# Designing a minibinder against a Pseudomonas LuxR-family regulator

The starting design is a 93-residue minibinder that lays two helices against a mostly helical patch of its target, a LuxR-family transcriptional regulator from the Pseudomonas syringae group. All structures and binding effects described here are computed, not measured.

Target sequence: MNALQLAMPGTESARTESFEERFHERLRETGLTLSERETQVCLGLLAGHTAIEQAERLALKVNTVGSYQRRAAIKLGISGRHSLMRWMYASSESNYSPC

Starting design: SVIDEIDDIADKLMELIEEMEARDEYYENLGSEEGEERALILSVLIDDAFNIAPEFDKLMVKLKKDPKSKELKKEYKSLKKRAEKLIERFRSQ

The predicted pose of the binder on its target:
């Protein structure tokens, strides 16, 4: 099942762009807000980057990337790339945003 | 709202961590005894910030579940004072 999803026709670049579009759409749907850094580390997870790769790309220490990942994870209720993917495609009933 | 305030303070604390880490790296690269002393002080402040920042996130989650809790709002005020003291310690460096 997951192998079929990964093997779908098209380019990895087009699929990554689709994940990014869905990620931002999901943030709007949930009303959740992330900081710029938190968004960047989530996009890095979707691109398949390790924390070390993200630290290099963002000019941050690995521990700092880890903290941004933890903050994003707590805000979204995720624990990694798989759960981020599930969150992006979860039904709207998992969204409540009381103020 | 208190939840928005918590998110804002935690964001500011992470920005402070980035500033402290950049300055720590600068001092480490100087190669002087004074630079090493300043880098050591900054490393302690950075560790303190990493201990404080996630507590704001945990508190935000708890307040979403119980927004009228006086105990949680008291925890927020205490945690906020810890963050402000850390900022002051950094400003004095």

The binder's first helix faces target Arg37, Tyr68 and Arg71, while its second runs from target Asn63 to Lys75. Each step is compared with the baseline, the best design so far, and its replacements are kept only if it does better.

## Step 1: A10I/I17V

Problem: On the first helix, Ala10 grazes target Arg71 and Ile17 grazes target Thr64. What follows from enlarging one and trimming the other?

Solution: The modelled interface deteriorates sharply, leaving no reliable pose. Branched isoleucine may crowd Arg71, though the valine could also contribute.

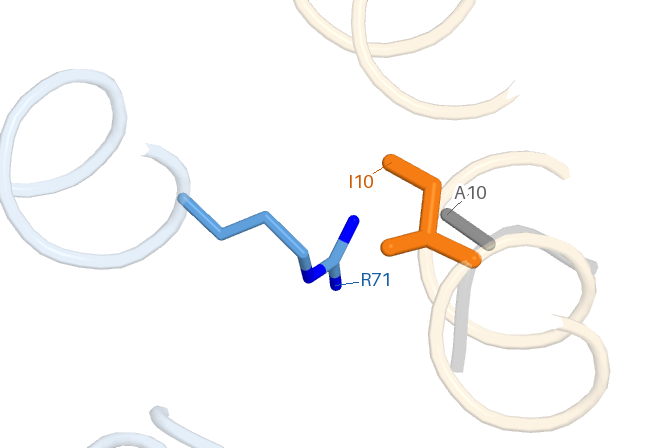
A10I beside target Arg71, laid onto the baseline pose, with the old side chain gray, the new one orange and target residues blue. The close-ups each come from a single predicted structure, whose polar contacts are dashed; the text counts only contacts that most of the models share.

## Step 2: D7R/M14K

Problem: Binder Asp7 forms salt bridges with target Arg71 and Lys75, and Met14 rests against target Ser67, Tyr68 and Arg71. Do positive charges suit these sites?

Solution: No convincing complex emerges, and the modelled interface deteriorates severely. Both new side chains probably repel this already basic surface.

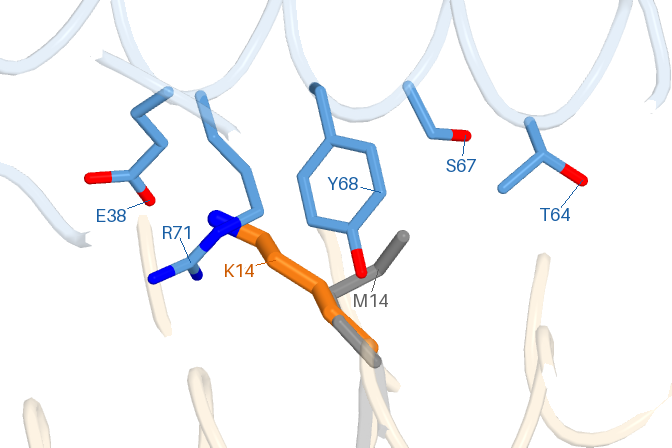
M14K overlaid on the baseline pose near target Ser67, Tyr68 and Arg71.

## Step 3: A10W/M14H

Problem: Ala10 and Met14 of the binder both lie by target Arg71. How do aromatic rings fare here?

Solution: The modelled interface deteriorates greatly, and the binder's placement becomes uncertain. Rigid rings may fit poorly where a methyl group and a flexible methionine sit.

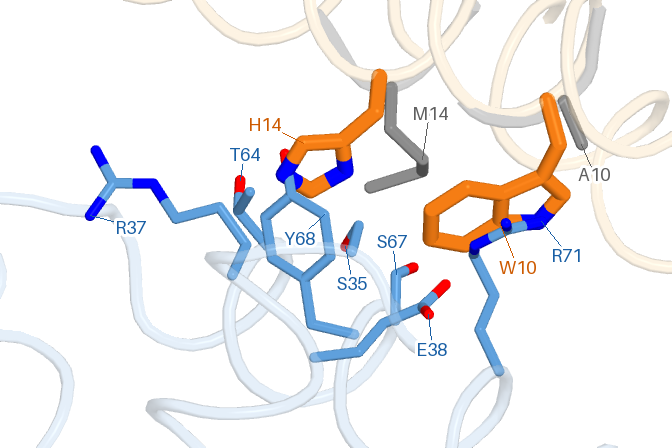
M14H and A10W overlaid on the baseline pose near target Tyr68 and Arg71.

## Step 4: E18L/D57E

Problem: Binder Glu18 pairs with target Arg37, hydrogen-bonds to Tyr68 and touches Leu60. On the second helix, Asp57 pairs with target Arg71 and touches Ile74. What if one acid turns hydrophobic and the other lengthens?

Solution: A large deterioration leaves the modelled interface without a dependable pose. Leucine can make neither of Glu18's polar bonds, which is a plausible cause.

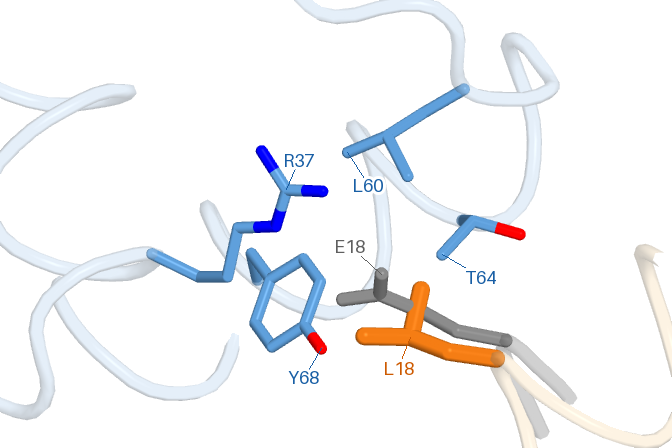
E18L overlaid on the baseline pose near target Arg37, Leu60 and Tyr68.

## Step 5: F50P/D57T

Problem: Binder Phe50 covers target Asn63, Thr64 and Ser67, while Asp57 bridges to target Arg71. How does the second helix take proline and threonine?

Solution: The modelled interface deteriorates drastically, with no trustworthy placement. Proline may distort the helix, and threonine lacks the charge for a salt bridge.

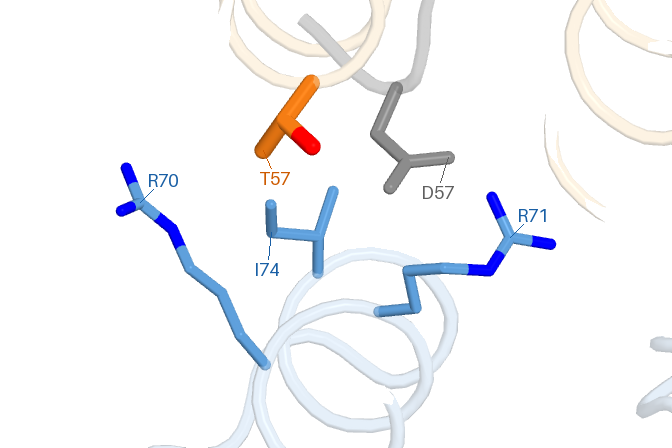
D57T near target Arg70, Arg71 and Ile74.

## Step 6: L16T/F50N

Problem: Binder Leu16 has no lasting target contact, and Phe50 lies over target Asn63, Thr64 and Ser67. What do smaller, polar residues do?

Solution: The modelled interface improves, making this the baseline. Asn50 hydrogen-bonds to target Asn63, and Thr16 stays out of contact. Binder Asp57 switches its salt bridge from target Arg71 to Arg70, Met14 leaves Arg71, and Asp7 nears target Glu38. An amide plausibly suits this polar patch better than a ring, although neither replacement is tested alone.

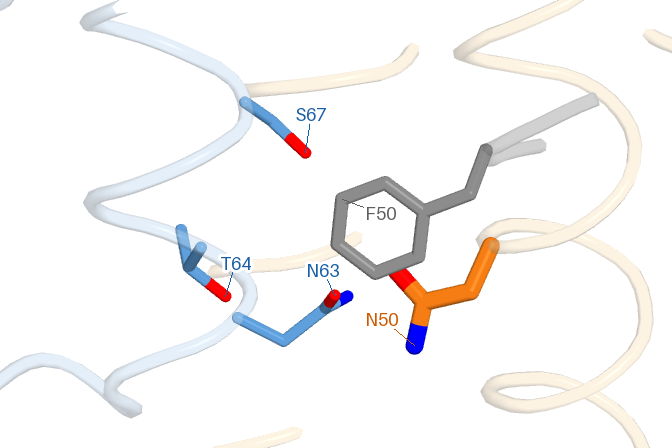
F50N near target Asn63, Thr64 and Ser67.

## Step 7: D11Y/E21Y

Problem: On the first helix, Asp11 pairs with target Arg71 but sits near the like-charged Glu38. Binder Glu21 touches target Lys61 and hydrogen-bonds to Thr64. Can tyrosines take their places?

Solution: The binder finds no clear pose as the modelled interface deteriorates steeply. The rings may be too bulky, and two negative charges disappear.

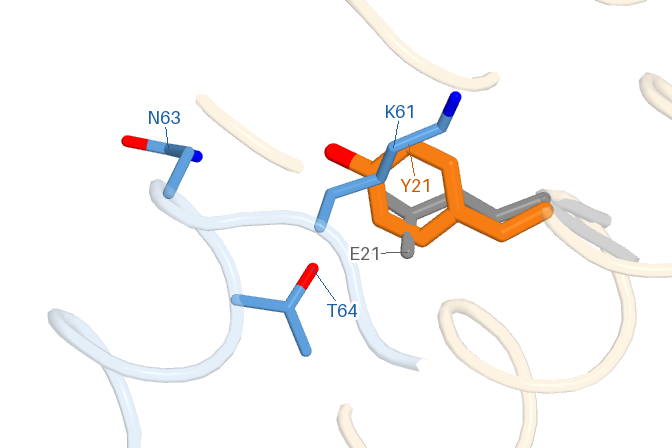
E21Y overlaid on the baseline pose near target Lys61 and Thr64.

## Step 8: A10L/E21M

Problem: Binder Ala10 skims target Arg71, and Glu21 meets target Lys61 and Thr64. What does more hydrophobic surface bring?

Solution: It brings a major deterioration of the modelled interface and no credible pose. Leucine may crowd Arg71, while methionine offers Lys61 no complementary charge.

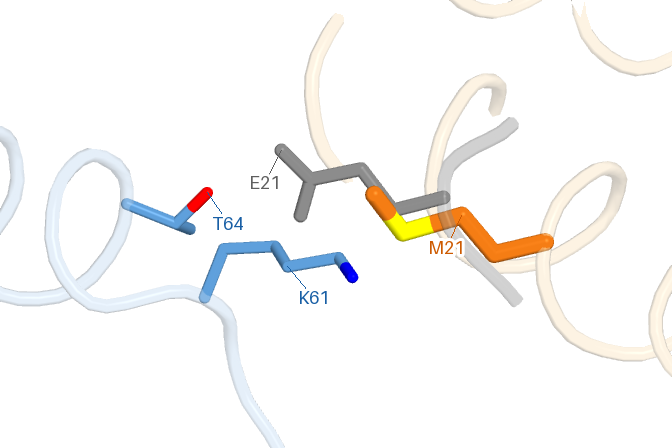
E21M overlaid on the baseline pose near target Lys61 and Thr64.

## Step 9: D11Q/E21D

Problem: Binder Asp11 lies between target Arg71 and Glu38, and Glu21 reaches target Lys61 and Thr64. What if the first becomes neutral and the second shorter?

Solution: The modelled interface improves, and both replacements join the baseline. Gln11 lightly touches target Ser35, Glu38 and Arg71. Asp21 keeps Lys61 but loses the Thr64 bond, and binder Asp57 regains its bridge to Arg71. Relief from Glu38's repulsion may outweigh the salt bridge that position 11 gives up.

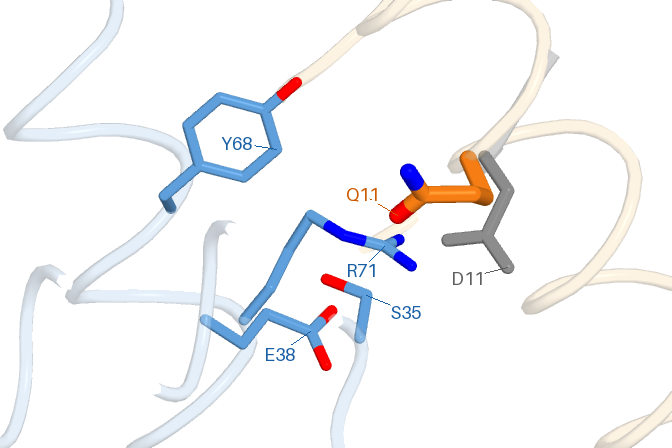
D11Q near target Ser35, Glu38 and Arg71.

## Step 10: Q11F/V61A

Problem: Binder Gln11 brushes target Ser35, Glu38 and Arg71, while Val61 on the second helix leans on target Ile74. How do phenylalanine and alanine compare?

Solution: The modelled interface deteriorates and the pose shifts. Phe11 only grazes Arg71, Ala61 loses contact, and binder Asn50 loses its hydrogen bond. Reduced packing on Ile74 may matter, as may a ring in polar surroundings.

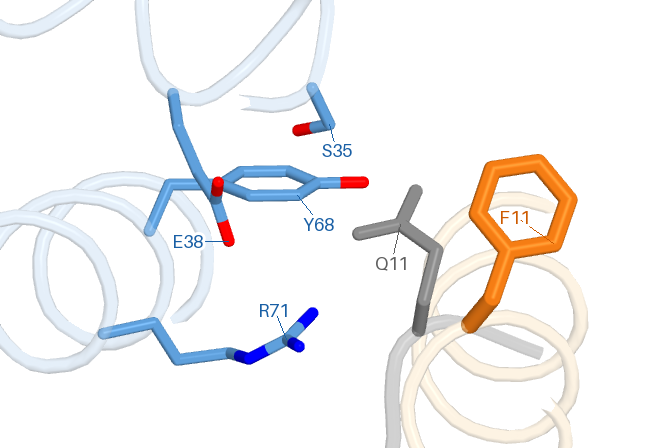
Q11F near target Ser35, Glu38 and Arg71.

## Step 11: E15Q/D21Q

Problem: On the first helix, Glu15 just reaches target Tyr68 and Asp21 lies against target Lys61. What happens when both acids become amides?

Solution: The modelled interface deteriorates. Both contacts persist, and Gln21 even adds a hydrogen bond to target Thr64, so contacts do not explain the result. Losing negative charge near a basic target might.

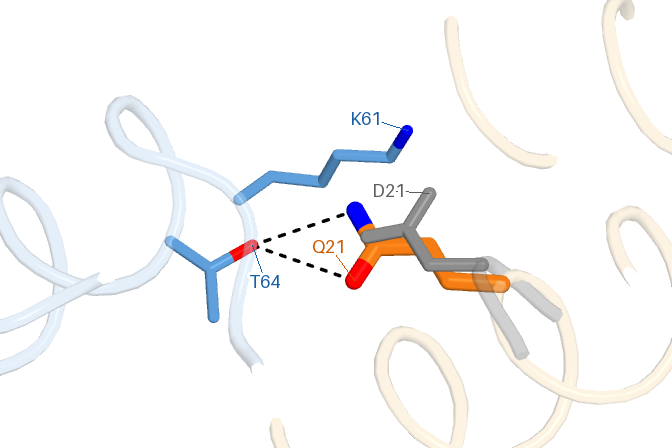
D21Q near target Lys61 and Thr64.

## Step 12: D7R/P54A

Problem: Binder Asp7 bridges target Arg71 and Lys75 close to Glu38, and Pro54 on the second helix grazes target Arg70. How does a charge reversal fare alongside removing proline?

Solution: The modelled interface deteriorates heavily, with no settled pose. As in step 2, repulsion from Arg71 and Lys75 is a likely contributor.

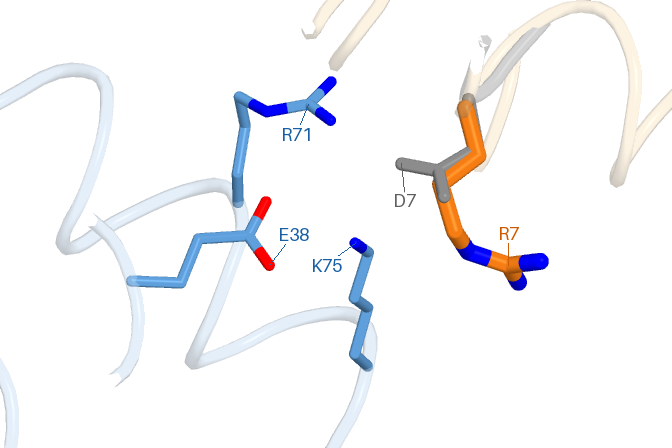
D7R overlaid on the baseline pose near target Glu38, Arg71 and Lys75.

## Step 13: N50A/V61D

Problem: Binder Asn50 hydrogen-bonds to target Asn63, and Val61 contacts target Ile74. Can alanine and aspartate serve instead?

Solution: No reliable arrangement survives, and the modelled interface deteriorates sharply. Alanine cannot make the side-chain bond, and aspartate probably suits hydrophobic Ile74 poorly.

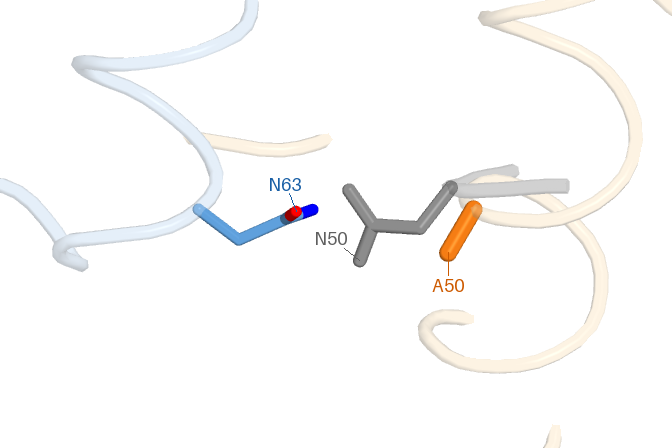
N50A overlaid on the baseline pose near target Asn63.

## Step 14: P54A/M60A

Problem: Binder Pro54 skims target Arg70, and Met60 now rests on target Ile74. What comes of two alanines?

Solution: The modelled interface deteriorates greatly. Ala54 still grazes Arg70, but Ala60 loses contact. Hydrogen bonds from binder Asn50 to target Asn63 and from binder Lys64 to the Ile74 backbone also vanish. Methionine's packing may help seat the second helix.

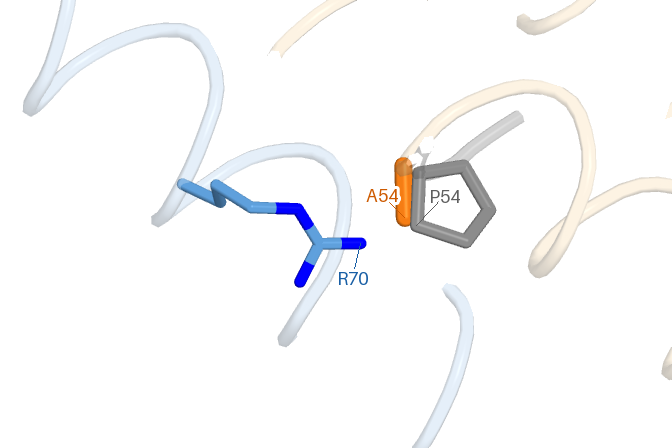
P54A near target Arg70.

## Step 15: D7Y/A10S

Problem: Binder Asp7 pairs with target Arg71 and Lys75, and Ala10 lightly meets Arg71. What do two hydroxyl-bearing residues offer?

Solution: The modelled interface deteriorates. Tyr7 lies against Lys75, and binder Ser10 and Gln11 hydrogen-bond to Arg71. These gains apparently fail to cover the loss of both Asp7 salt bridges and the one from binder Asp57 to Arg71.

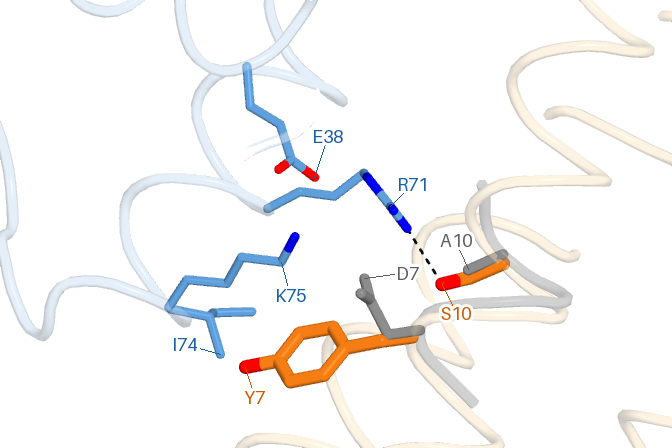
D7Y and A10S near target Arg71 and Lys75.

## Step 16: D7E/E18Q

Problem: Binder Asp7 bridges target Arg71 and Lys75, while Glu18 bonds with target Arg37 and Tyr68. How do these close chemical relatives perform?

Solution: A severe deterioration leaves the modelled interface with no convincing pose. Glutamine cannot form a salt bridge with Arg37, and the longer Glu7 may be misplaced.

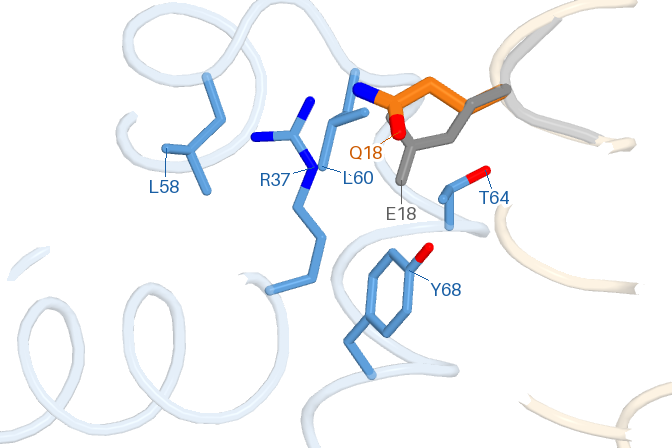
E18Q overlaid on the baseline pose near target Arg37, Leu60 and Tyr68.

## Step 17: D57S/M60E

Problem: Binder Asp57 pairs with target Arg70 and Arg71, and both it and Met60 touch target Ile74. What if the acid moves one turn along the helix?

Solution: The modelled interface deteriorates drastically, and placement becomes unreliable. Serine forfeits the salt bridges, and glutamate likely makes a poor partner for Ile74.

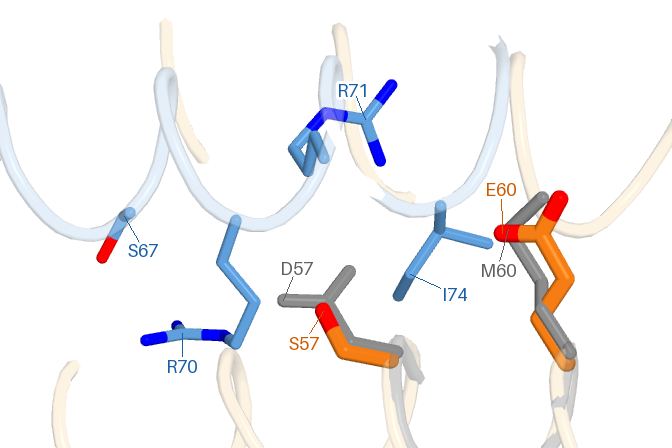
D57S and M60E overlaid on the baseline pose near target Arg70, Arg71 and Ile74.

## Step 18: E15P/E18Q

Problem: Binder Glu15 brushes target Tyr68, and Glu18 bonds with target Tyr68 and Arg37. What do proline and glutamine do here?

Solution: With no dependable pose, the modelled interface deteriorates steeply. Proline may kink the first helix, compounding the loss of Glu18's charge.

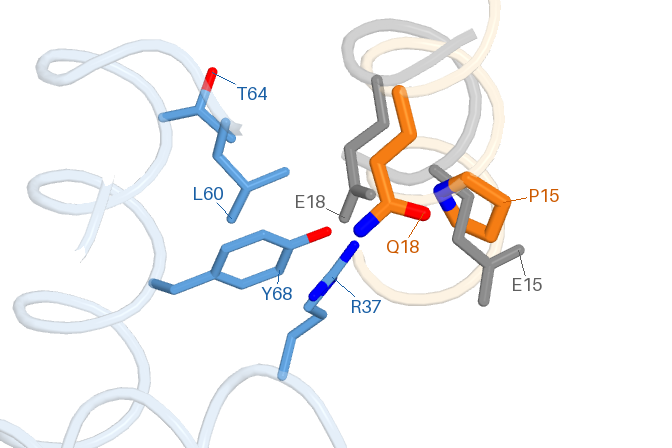
E18Q and E15P overlaid on the baseline pose near target Arg37 and Tyr68.

## Step 19: A10S/K58D

Problem: Binder Ala10 grazes target Arg71, while Lys58 on the second helix has no lasting target contact. What follows from adding a hydroxyl and reversing a charge?

Solution: The modelled interface improves, and both replacements are kept. Binder Ser10 and Gln11 hydrogen-bond to Arg71, which loses its bridge to binder Asp57. Asp58 makes no steady contact but may favor the basic target from a distance. The same hydrogen bonds form in step 15, hinting that D7Y is the liability there, though A10S is never tested alone.

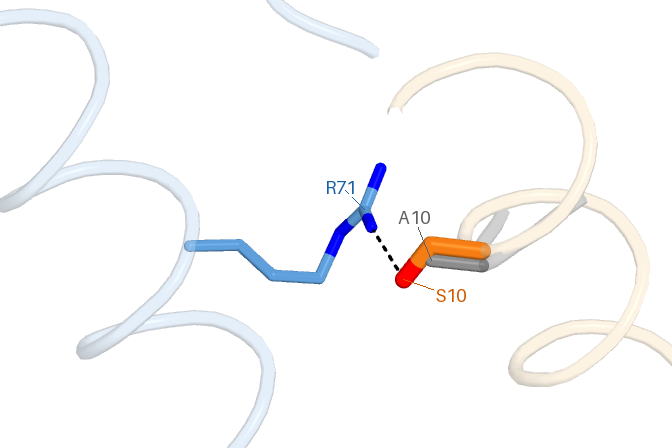
A10S beside target Arg71.

## What this target wants from a binder

The best design overall carries A10S/D11Q/L16T/E21D/F50N/K58D. Its predicted interface is confident and far better than the starting one.

Final design: SVIDEIDDISQKLMETIEEMDARDEYYENLGSEEGEERALILSVLIDDANNIAPEFDDLMVKLKKDPKSKELKKEYKSLKKRAEKLIERFRSQ

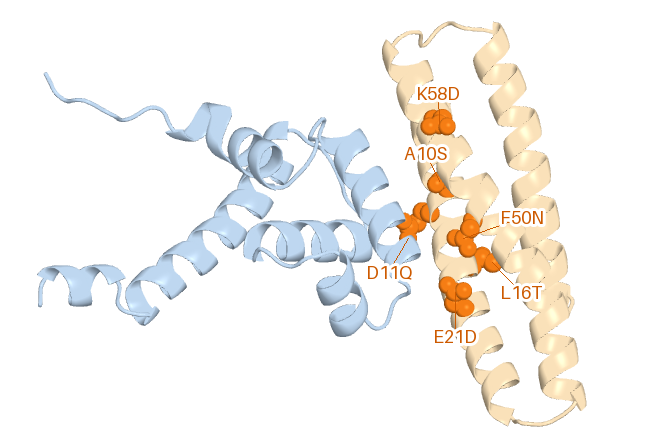
The final complex, with the target pale blue, the binder pale orange and side chains that differ from the start as orange spheres.

Because replacements come in pairs, each position's role is an inference. The predictions favor acids facing the target's basic residues: Asp7 at Arg71 and Lys75, Glu18 at Arg37 and Tyr68, Asp21 at Lys61, and Asp57 at Arg70. They favor neutral polar residues for hydrogen bonding, with Ser10 and Gln11 at target Arg71 and Asn50 at target Asn63. Hydrophobic packing comes from Met14 on target Ser67 and Tyr68, and from Met60 and Val61 on target Ile74, whose backbone bonds with binder Lys64.

The predictions disfavor positive charge at binder positions 7 and 14, bulk at 10, aromatic rings at 11, loss of the acids at 7, 18, 21 and 57, shrinking or charging 60 and 61, and new prolines in either contact helix.